Side-chain swaps in a nanobody against Caenorhabditis riboflavin kinase

The surface that this nanobody covered on Caenorhabditis riboflavin kinase was made mostly of loops. One was rich in glycine and carried a phenylalanine and an arginine, another presented proline, glutamine and tyrosine just after a strand, and a third ran into a helix bearing two leucines.

Target sequence: MNLLPYQFVGEVVRGFGRGGKELGCPTANMDGTVVNGLPEGLPVGVYFGTAKLDGKSYKMAMSIGWNPQYQNEKKTVELHLIDYSGSDFYGKTLSAVIIGFIREMKSFESLDELKSAIAMDIKVARRGSVEQGKL

Starting nanobody: QLQLVESGGGLVQAGGSMRLSCAASRNIFSYFVGWHRQAPGKQRELVAKIGLDGTGYADSVKGRFTISRDNTKNTVYLQMNSLKVEDTAVYYCAASLMTAPDEYWGQGTQVTVSS

Here is the predicted structure of the unmutated complex.
Amino acid sequence: MNLLPYQFVGEVVRGFGRGGKELGCPTANMDGTVVNGLPEGLPVGVYFGTAKLDGKSYKMAMSIGWNPQYQNEKKTVELHLIDYSGSDFYGKTLSAVIIGFIREMKSFESLDELKSAIAMDIKVARRGSVEQGKL
Amino acid sequence: QLQLVESGGGLVQAGGSMRLSCAASRNIFSYFVGWHRQAPGKQRELVAKIGLDGTGYADSVKGRFTISRDNTKNTVYLQMNSLKVEDTAVYYCAASLMTAPDEYWGQGTQVTVSS
């Protein structure tokens, strides 16, 4: 994808996600300045990359989704920091690099479907570039 | 298309309680659902929201209103306690998905709180 890699820095805020906390995957919703600054043409979907928080680097999976019920923000950005075991990170500054695309956004009809999709997203994100290397 | 139908509104005395229902025409597991209200002469405001990751409330209703969901009945509820005259409004439920920009709205149910 010609728009990647893309780097951003932003504040973590509270928001609604794909249920990451209920699935045991801590998530960080990004402030609207990050959302509004995304390259035009990035589709809603799930991405992989790296993130830095409090001087430590993590692999991450990231979602871009529609959120039309909020005021001026039509989309949301939510990051899952892989292997993060620290406290809540609301209000902290996070930097990230979006490296690649995993899949389009999906809706699910059950928790089991959602859990399976997230588990696969995490596997792809851990590997980082395996699918890109095949092409 | 998703259809939403609100019910449970009516007249209630201040200090009383009321439960609103928002019945959906299909499975709402992945939907974000919110209750909005619009008092006469005022703009519509979000008062409560629910998704997979939790719930949220406007400060004006925190501690008094509770949003909940029953996915087996495709229904979202708003339990309203300690009602005040200023809670008088038409209440709407609205739903959306992260996959598309579309929003779905019910027709609304009137809640009138008398002193």

All structures and outcomes here came from computation, and none was measured in an experiment. Numbering is sequential along each chain and follows no antibody scheme.

In the starting model, the binder's CDR1 lay against target residues S107 to L114 and also reached target F16 and Q69. CDR2 met the glycine-rich loop and target Y70, while CDR3 covered target G65 to Q69 and M105 to S107. Each variant was made from the incumbent, meaning the best design so far, which at first was the starting nanobody.

1. F29L/D53G was inferior to the start by the score. Binder F29 had rested against target F108, E109, S110, L111 and L114, and binder D53 against target G19. The variant could not be placed on the target with confidence, so its contacts were unknown. Leucine may have covered less of that patch than the ring, or glycine may have loosened CDR2.

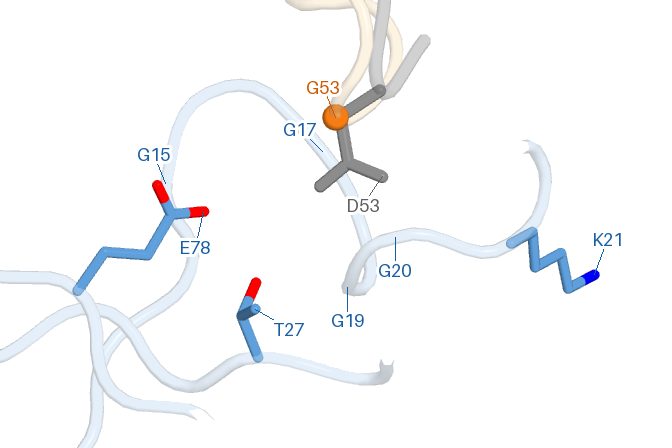
D53G is shown near target G19, G20 and K21, with the old side chain gray, the new one orange and target residues blue. Only one of the repeated predictions is pictured each time, with dashes for its possible hydrogen bonds; the text counts only contacts that most of the models share.

2. With G54N/P101I, the score was inferior and the start remained the incumbent. Binder G54 had only grazed target F16, whereas binder P101 had leaned on target W66. No reliable complex emerged. Proline both restrains a loop and sits well against tryptophan, so losing it was a plausible cost, although the asparagine could also have contributed.

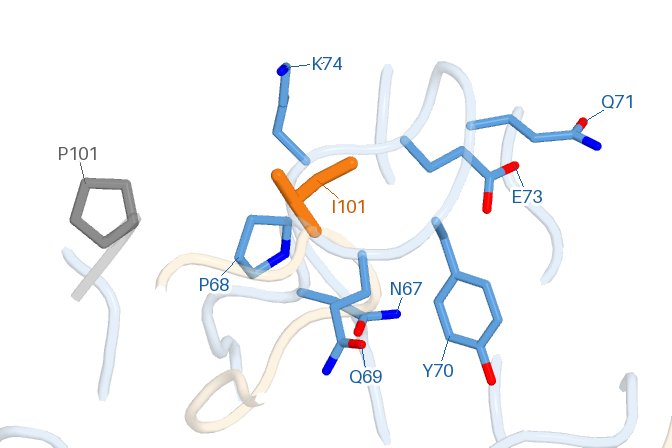
P101I is overlaid on the earlier pose beside target P68, Q69 and Y70.

3. D53L/D102P also came out inferior by the score. In the incumbent, binder D53 had touched target G19, and binder D102 had brushed target P68. The new binding geometry was uncertain. A glycine-rich loop exposes polar backbone that leucine cannot hydrogen-bond to, and a second consecutive proline might have bent CDR3 unfavorably.

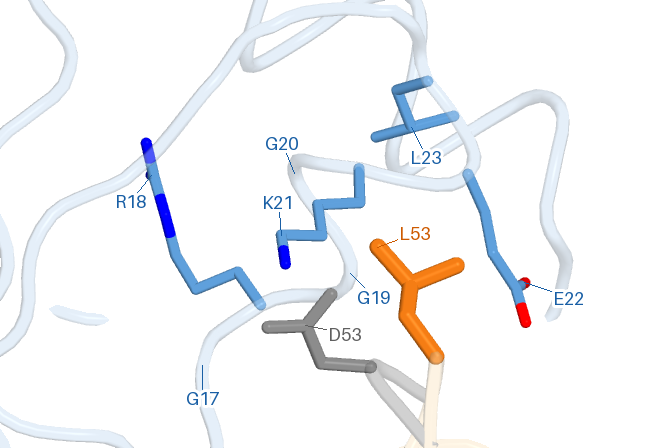
D53L is superimposed on the earlier pose near target G19, G20 and E22.

4. The score rated K49F/A100V inferior to the incumbent. Binder K49 had lain along target F16 and Y70 and hydrogen-bonded to the tyrosine, while binder A100 had scarcely reached target W66. Phenylalanine might seem suited to aromatic neighbors, but it is stiffer than lysine and cannot donate that bond. Without a trustworthy model, neither swap could be singled out.

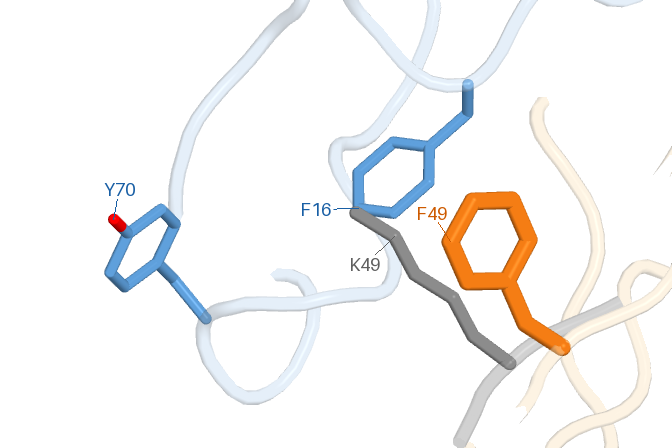
K49F appears with target F16 and Y70.

5. A100L/E103Y proved inferior by the score. Binder A100 had sat at the fringe of target W66, and binder E103 against target P68. Both swaps added bulk to CDR3 and may have crowded the loop, but the prediction settled on no convincing arrangement in which to check this.

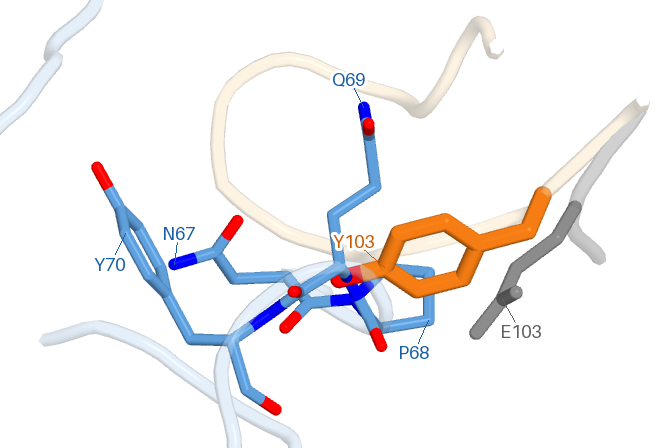
E103Y is laid onto the earlier pose near target P68 and Q69.

6. Pairing the swaps F29L/L52R gave an inferior score. Binder F29 again gave up its ring beside target F108 to L114, and binder L52 had made only glancing contact with target R18, E22 and L114. The variant's position was unresolved. Reduced nonpolar coverage could have been responsible, as could a new positive charge near target R18.

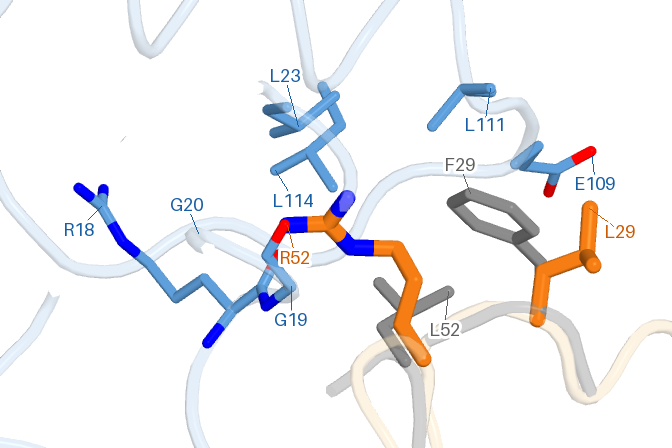
F29L/L52R is overlaid on the earlier pose among target R18, L111 and L114.

7. L52E/S96I was inferior by the score as well. Binder S96 had contacted target P68 and hydrogen-bonded to target Q69, which an isoleucine side chain cannot do. Glutamate at binder position 52 could in principle have paired with nearby target R18, but there was no dependable structure to show such a pair.

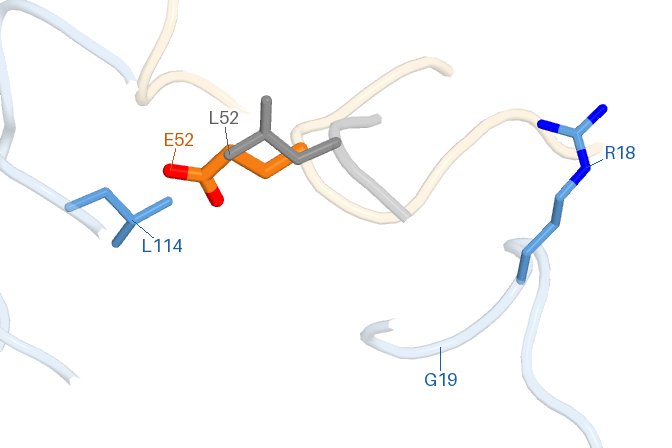
L52E is drawn with target R18, G19 and L114.

8. For M98Y/E103F, the result was inferior by the score. Binder M98 had fitted against target G65 and M105 while forming a backbone-to-backbone hydrogen bond with target W66, and binder E103 had met target P68. The variant found no clear placement. Rigid rings may have been hard to accommodate where the two main chains came so close.

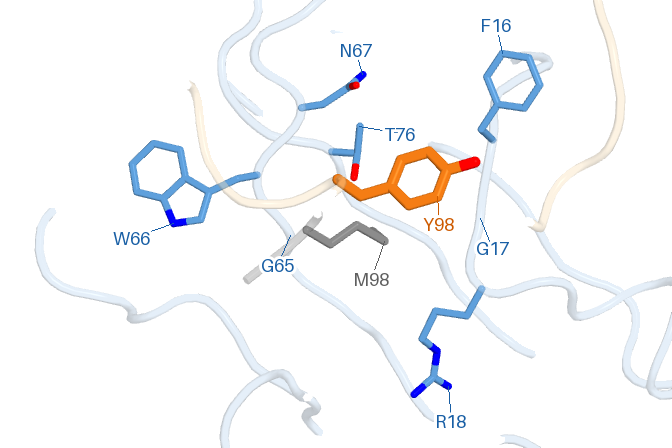
M98Y is set on the earlier pose near target R18, G65 and W66.

9. F29Y/S96V scored as inferior to the incumbent, and its modelled complex was unreliable. Tyrosine added a hydroxyl to the binder ring that had faced target L111 and L114, while valine removed the serine hydroxyl beside target Q69, its hydrogen-bond partner. Each swap arguably mismatched the polarity of its surroundings, though their effects could not be separated.

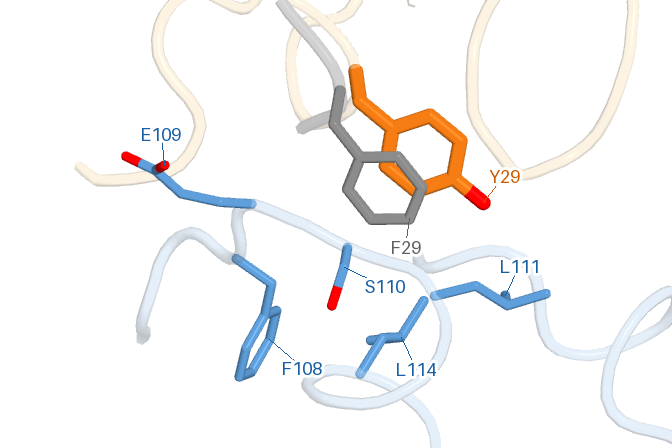
F29Y is superimposed on the earlier pose beside target F108, L111 and L114.

10. By the score, F29I/D53R was inferior. Isoleucine kept binder position 29 nonpolar but lacked the flat face that had spread over target F108 to L114. Arginine put a long cation where binder D53 had touched target G19, in a loop already bearing R18 and K21. Either could have hurt, and the model was too uncertain to say which.

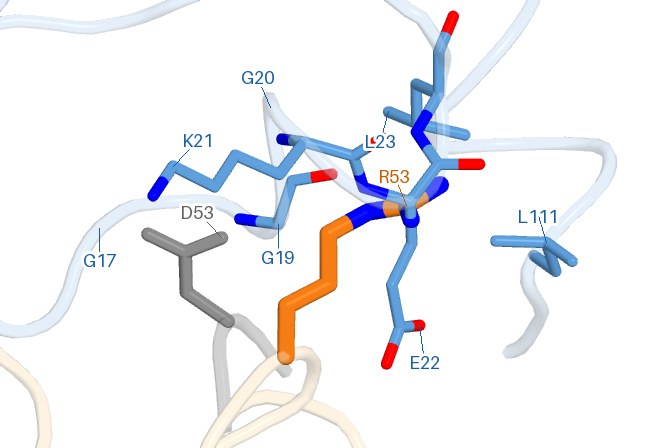
D53R is placed on the earlier pose near target G19, K21 and E22.

11. F29N/K49L was inferior by the score, leaving the start in place. No credible binding mode was predicted. A small polar asparagine was probably a poor substitute for binder F29 against the target's leucines, and leucine at binder position 49 could not reproduce the lysine's hydrogen bond to target Y70.

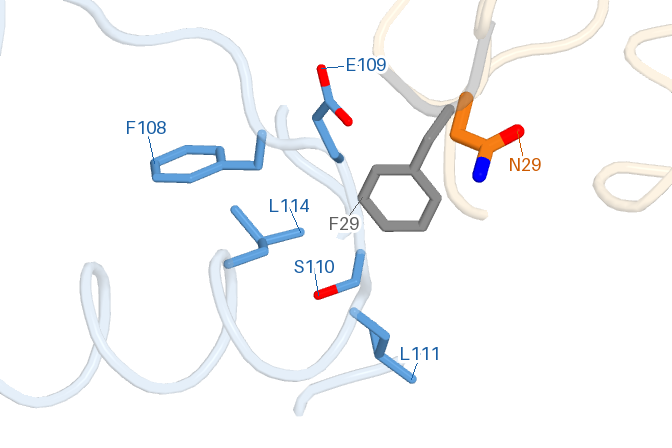
F29N is overlaid on the earlier pose with target F108, L111 and L114.

12. M98E/A100S was far superior by the score and became the incumbent. Binder E98 kept the methionine's contacts with target G65 and M105 and its backbone bond to target W66, and it added a salt bridge to target R18. Binder S100 lightly touched target W66 and P68, while binder T99 lost contact with target S107. Glutamate is unbranched and close to methionine in length, so it could occupy the same space while offering the arginine a countercharge. That was the likeliest source of the gain, although neither swap was tested alone.

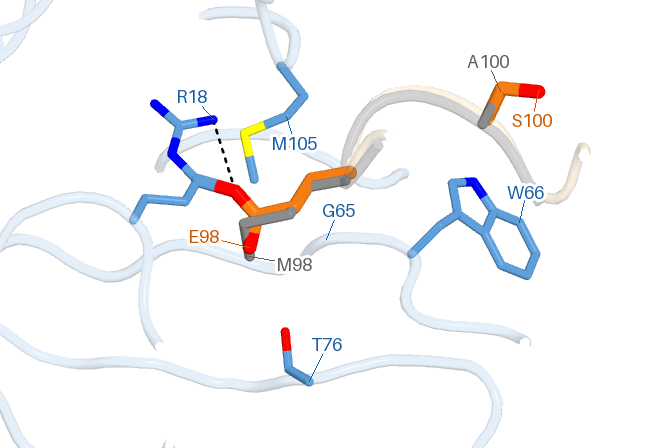
M98E/A100S is shown with target R18, G65, W66 and M105.

13. Against this new incumbent, K49L/S96M was far inferior by the score. Binder K49 had rested on target F16 and Y70, by now without its hydrogen bond, and binder S96 had nestled against target P68 while bonding to Q69. The variant could not be positioned reliably. As with isoleucine and valine earlier, methionine may have been too large and nonpolar for the serine's place.

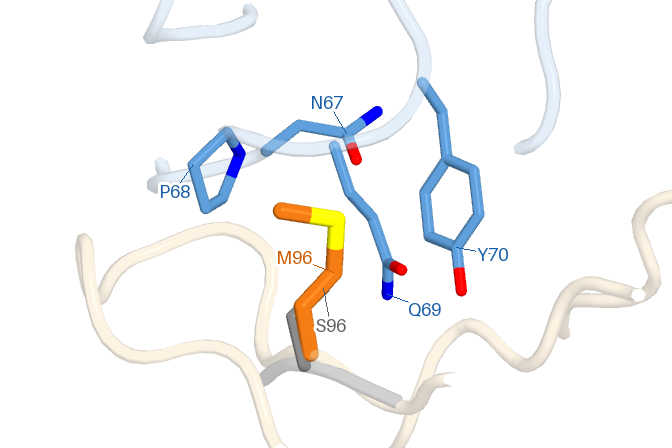
S96M is laid onto the earlier pose beside target P68 and Q69.

14. F32L/P101A likewise gave a far inferior score. Binder F32 had covered target F16 and G17, with its backbone hydrogen-bonded to target Q69, and binder P101 had met target W66. Both swaps trimmed side chains that lay against target aromatics, which suggested lost packing, but the resulting complex was too doubtful to interpret.

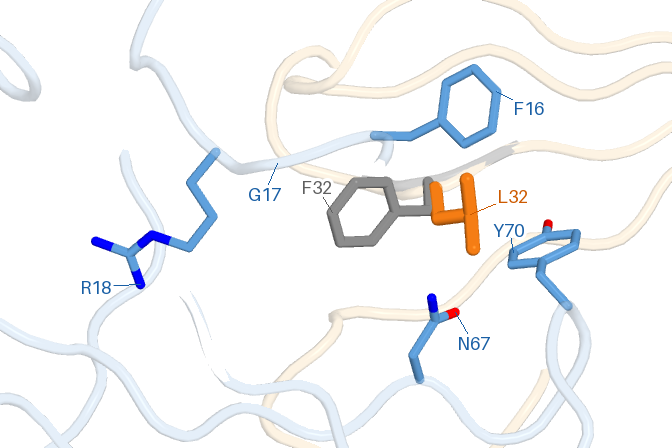
F32L is set on the earlier pose near target F16, G17 and Y70.

15. The score placed L52R/L97Y as far inferior. Binder L52 had lain against target R18, whereas the arginine contacted target L114 instead. Binder Y97 kept the leucine's contact with target S107 and added a hydrogen bond to it, but binder S96 lost its bond to target Q69. That loss, or a cation next to a leucine and near target R18, may have outweighed the new bond.

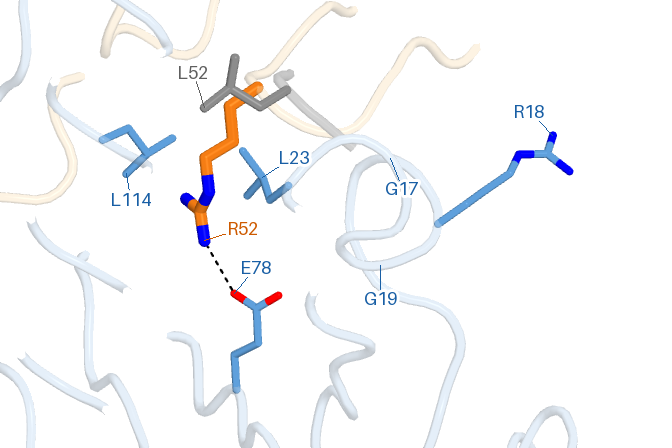
L52R appears among target R18, G19 and L114.

16. G54L/E103V was superior by the score, and both swaps were carried forward. Binder L54 packed against target F16, which the glycine had hardly reached, and binder V103 preserved the glutamate's contacts with target P68 and Q69. Meanwhile binder D53 lost its contacts with target G17 and G19 and its hydrogen bond to the G20 backbone, ending up near the like charge of target E22. Covering the phenylalanine plausibly repaid those costs, though the valine may have helped too.

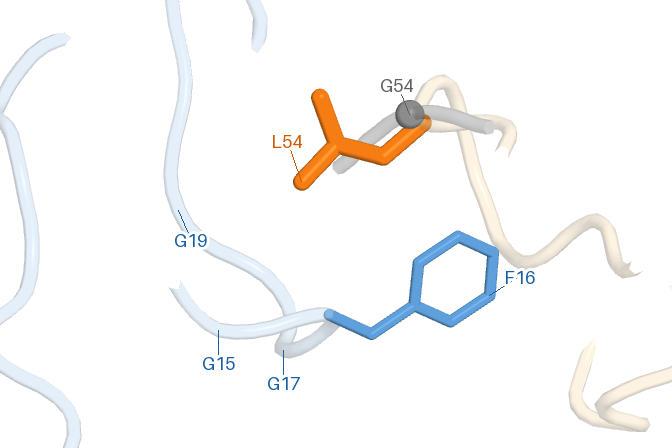
G54L is drawn beside target G15, F16 and G17.

17. S30L/K49V turned out inferior by the score. Binder S30 had touched target S107 and hydrogen-bonded to the backbone of target F108, whereas leucine simply lay against target F108 and S110. Nearby, binder N27 lost its bond to the target E109 backbone, and binder F29 lost contact with target F108. Binder V49 fell short of target F16 and only skimmed Y70. New packing by binder H36, L52 and D53, on target Q69, L111 and G19 respectively, apparently did not compensate.

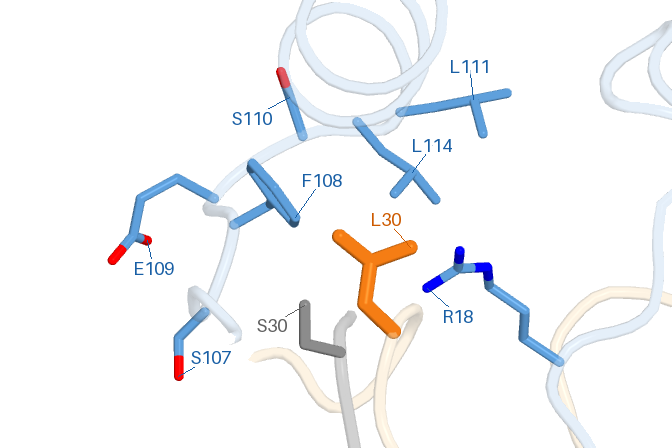
S30L is shown with target S107, F108 and S110.

18. F29S/S100R was far inferior by the score and yielded no believable complex. Serine removed the binder ring that had spanned target F108 to L114, and arginine put a large charged group where binder S100 had just reached target W66 and P68. The result agreed with the other variants that replaced F29, although each of them carried a second swap.

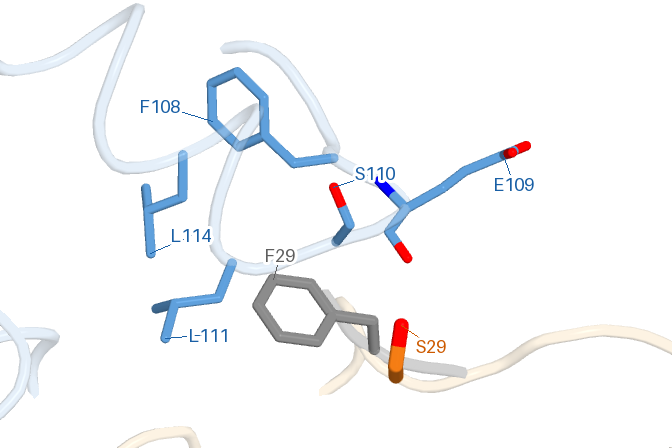
F29S is superimposed on the earlier pose near target F108, L111 and L114.

The best design overall was variant 16, which carried G54L/M98E/A100S/E103V. It was far superior to the start by the score, and its interface was predicted with moderate confidence.

Final nanobody: QLQLVESGGGLVQAGGSMRLSCAASRNIFSYFVGWHRQAPGKQRELVAKIGLDLTGYADSVKGRFTISRDNTKNTVYLQMNSLKVEDTAVYYCAASLETSPDVYWGQGTQVTVSS

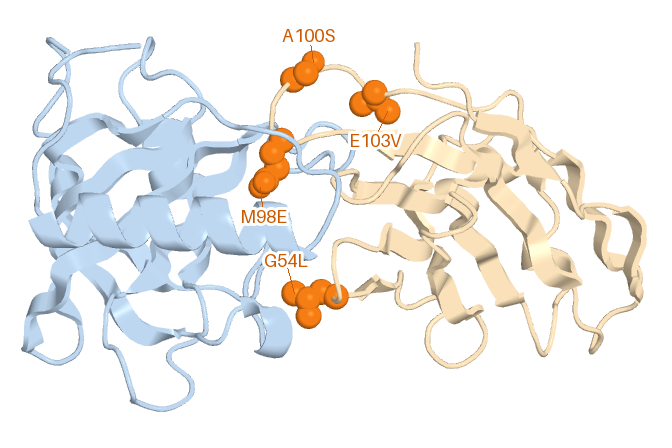
The whole final complex is shown with the target pale blue, the binder pale orange and the side chains that differ from the start as orange spheres.

For this target, the predictions favored a glutamate at binder position 98, able to reach target R18 while its backbone bonded to target W66, together with a small serine at 100. They also favored leucine at binder 54 against target F16, together with valine at 103 against target P68 and Q69. The best design kept binder F29 on the patch around target L111 and L114, binder F32 and the long K49 on target F16, and binder P101 on target W66. Its polar anchors included binder N27 and S30, bonded to the target backbone at E109 and F108, and binder H36 and S96, bonded to target Q69.

The predictions argued against replacing binder F29, shortening or stiffening K49, or putting nonpolar side chains in place of S30 and S96. Variants with a charge at binder 52, bulk at 100 or aromatic rings at 98 and 103 also fared poorly. Because all swaps came in pairs, these preferences remained inferences. Acidic groups called for care as well, since the final model left binder D53 near target E22 and binder E98 near target E78.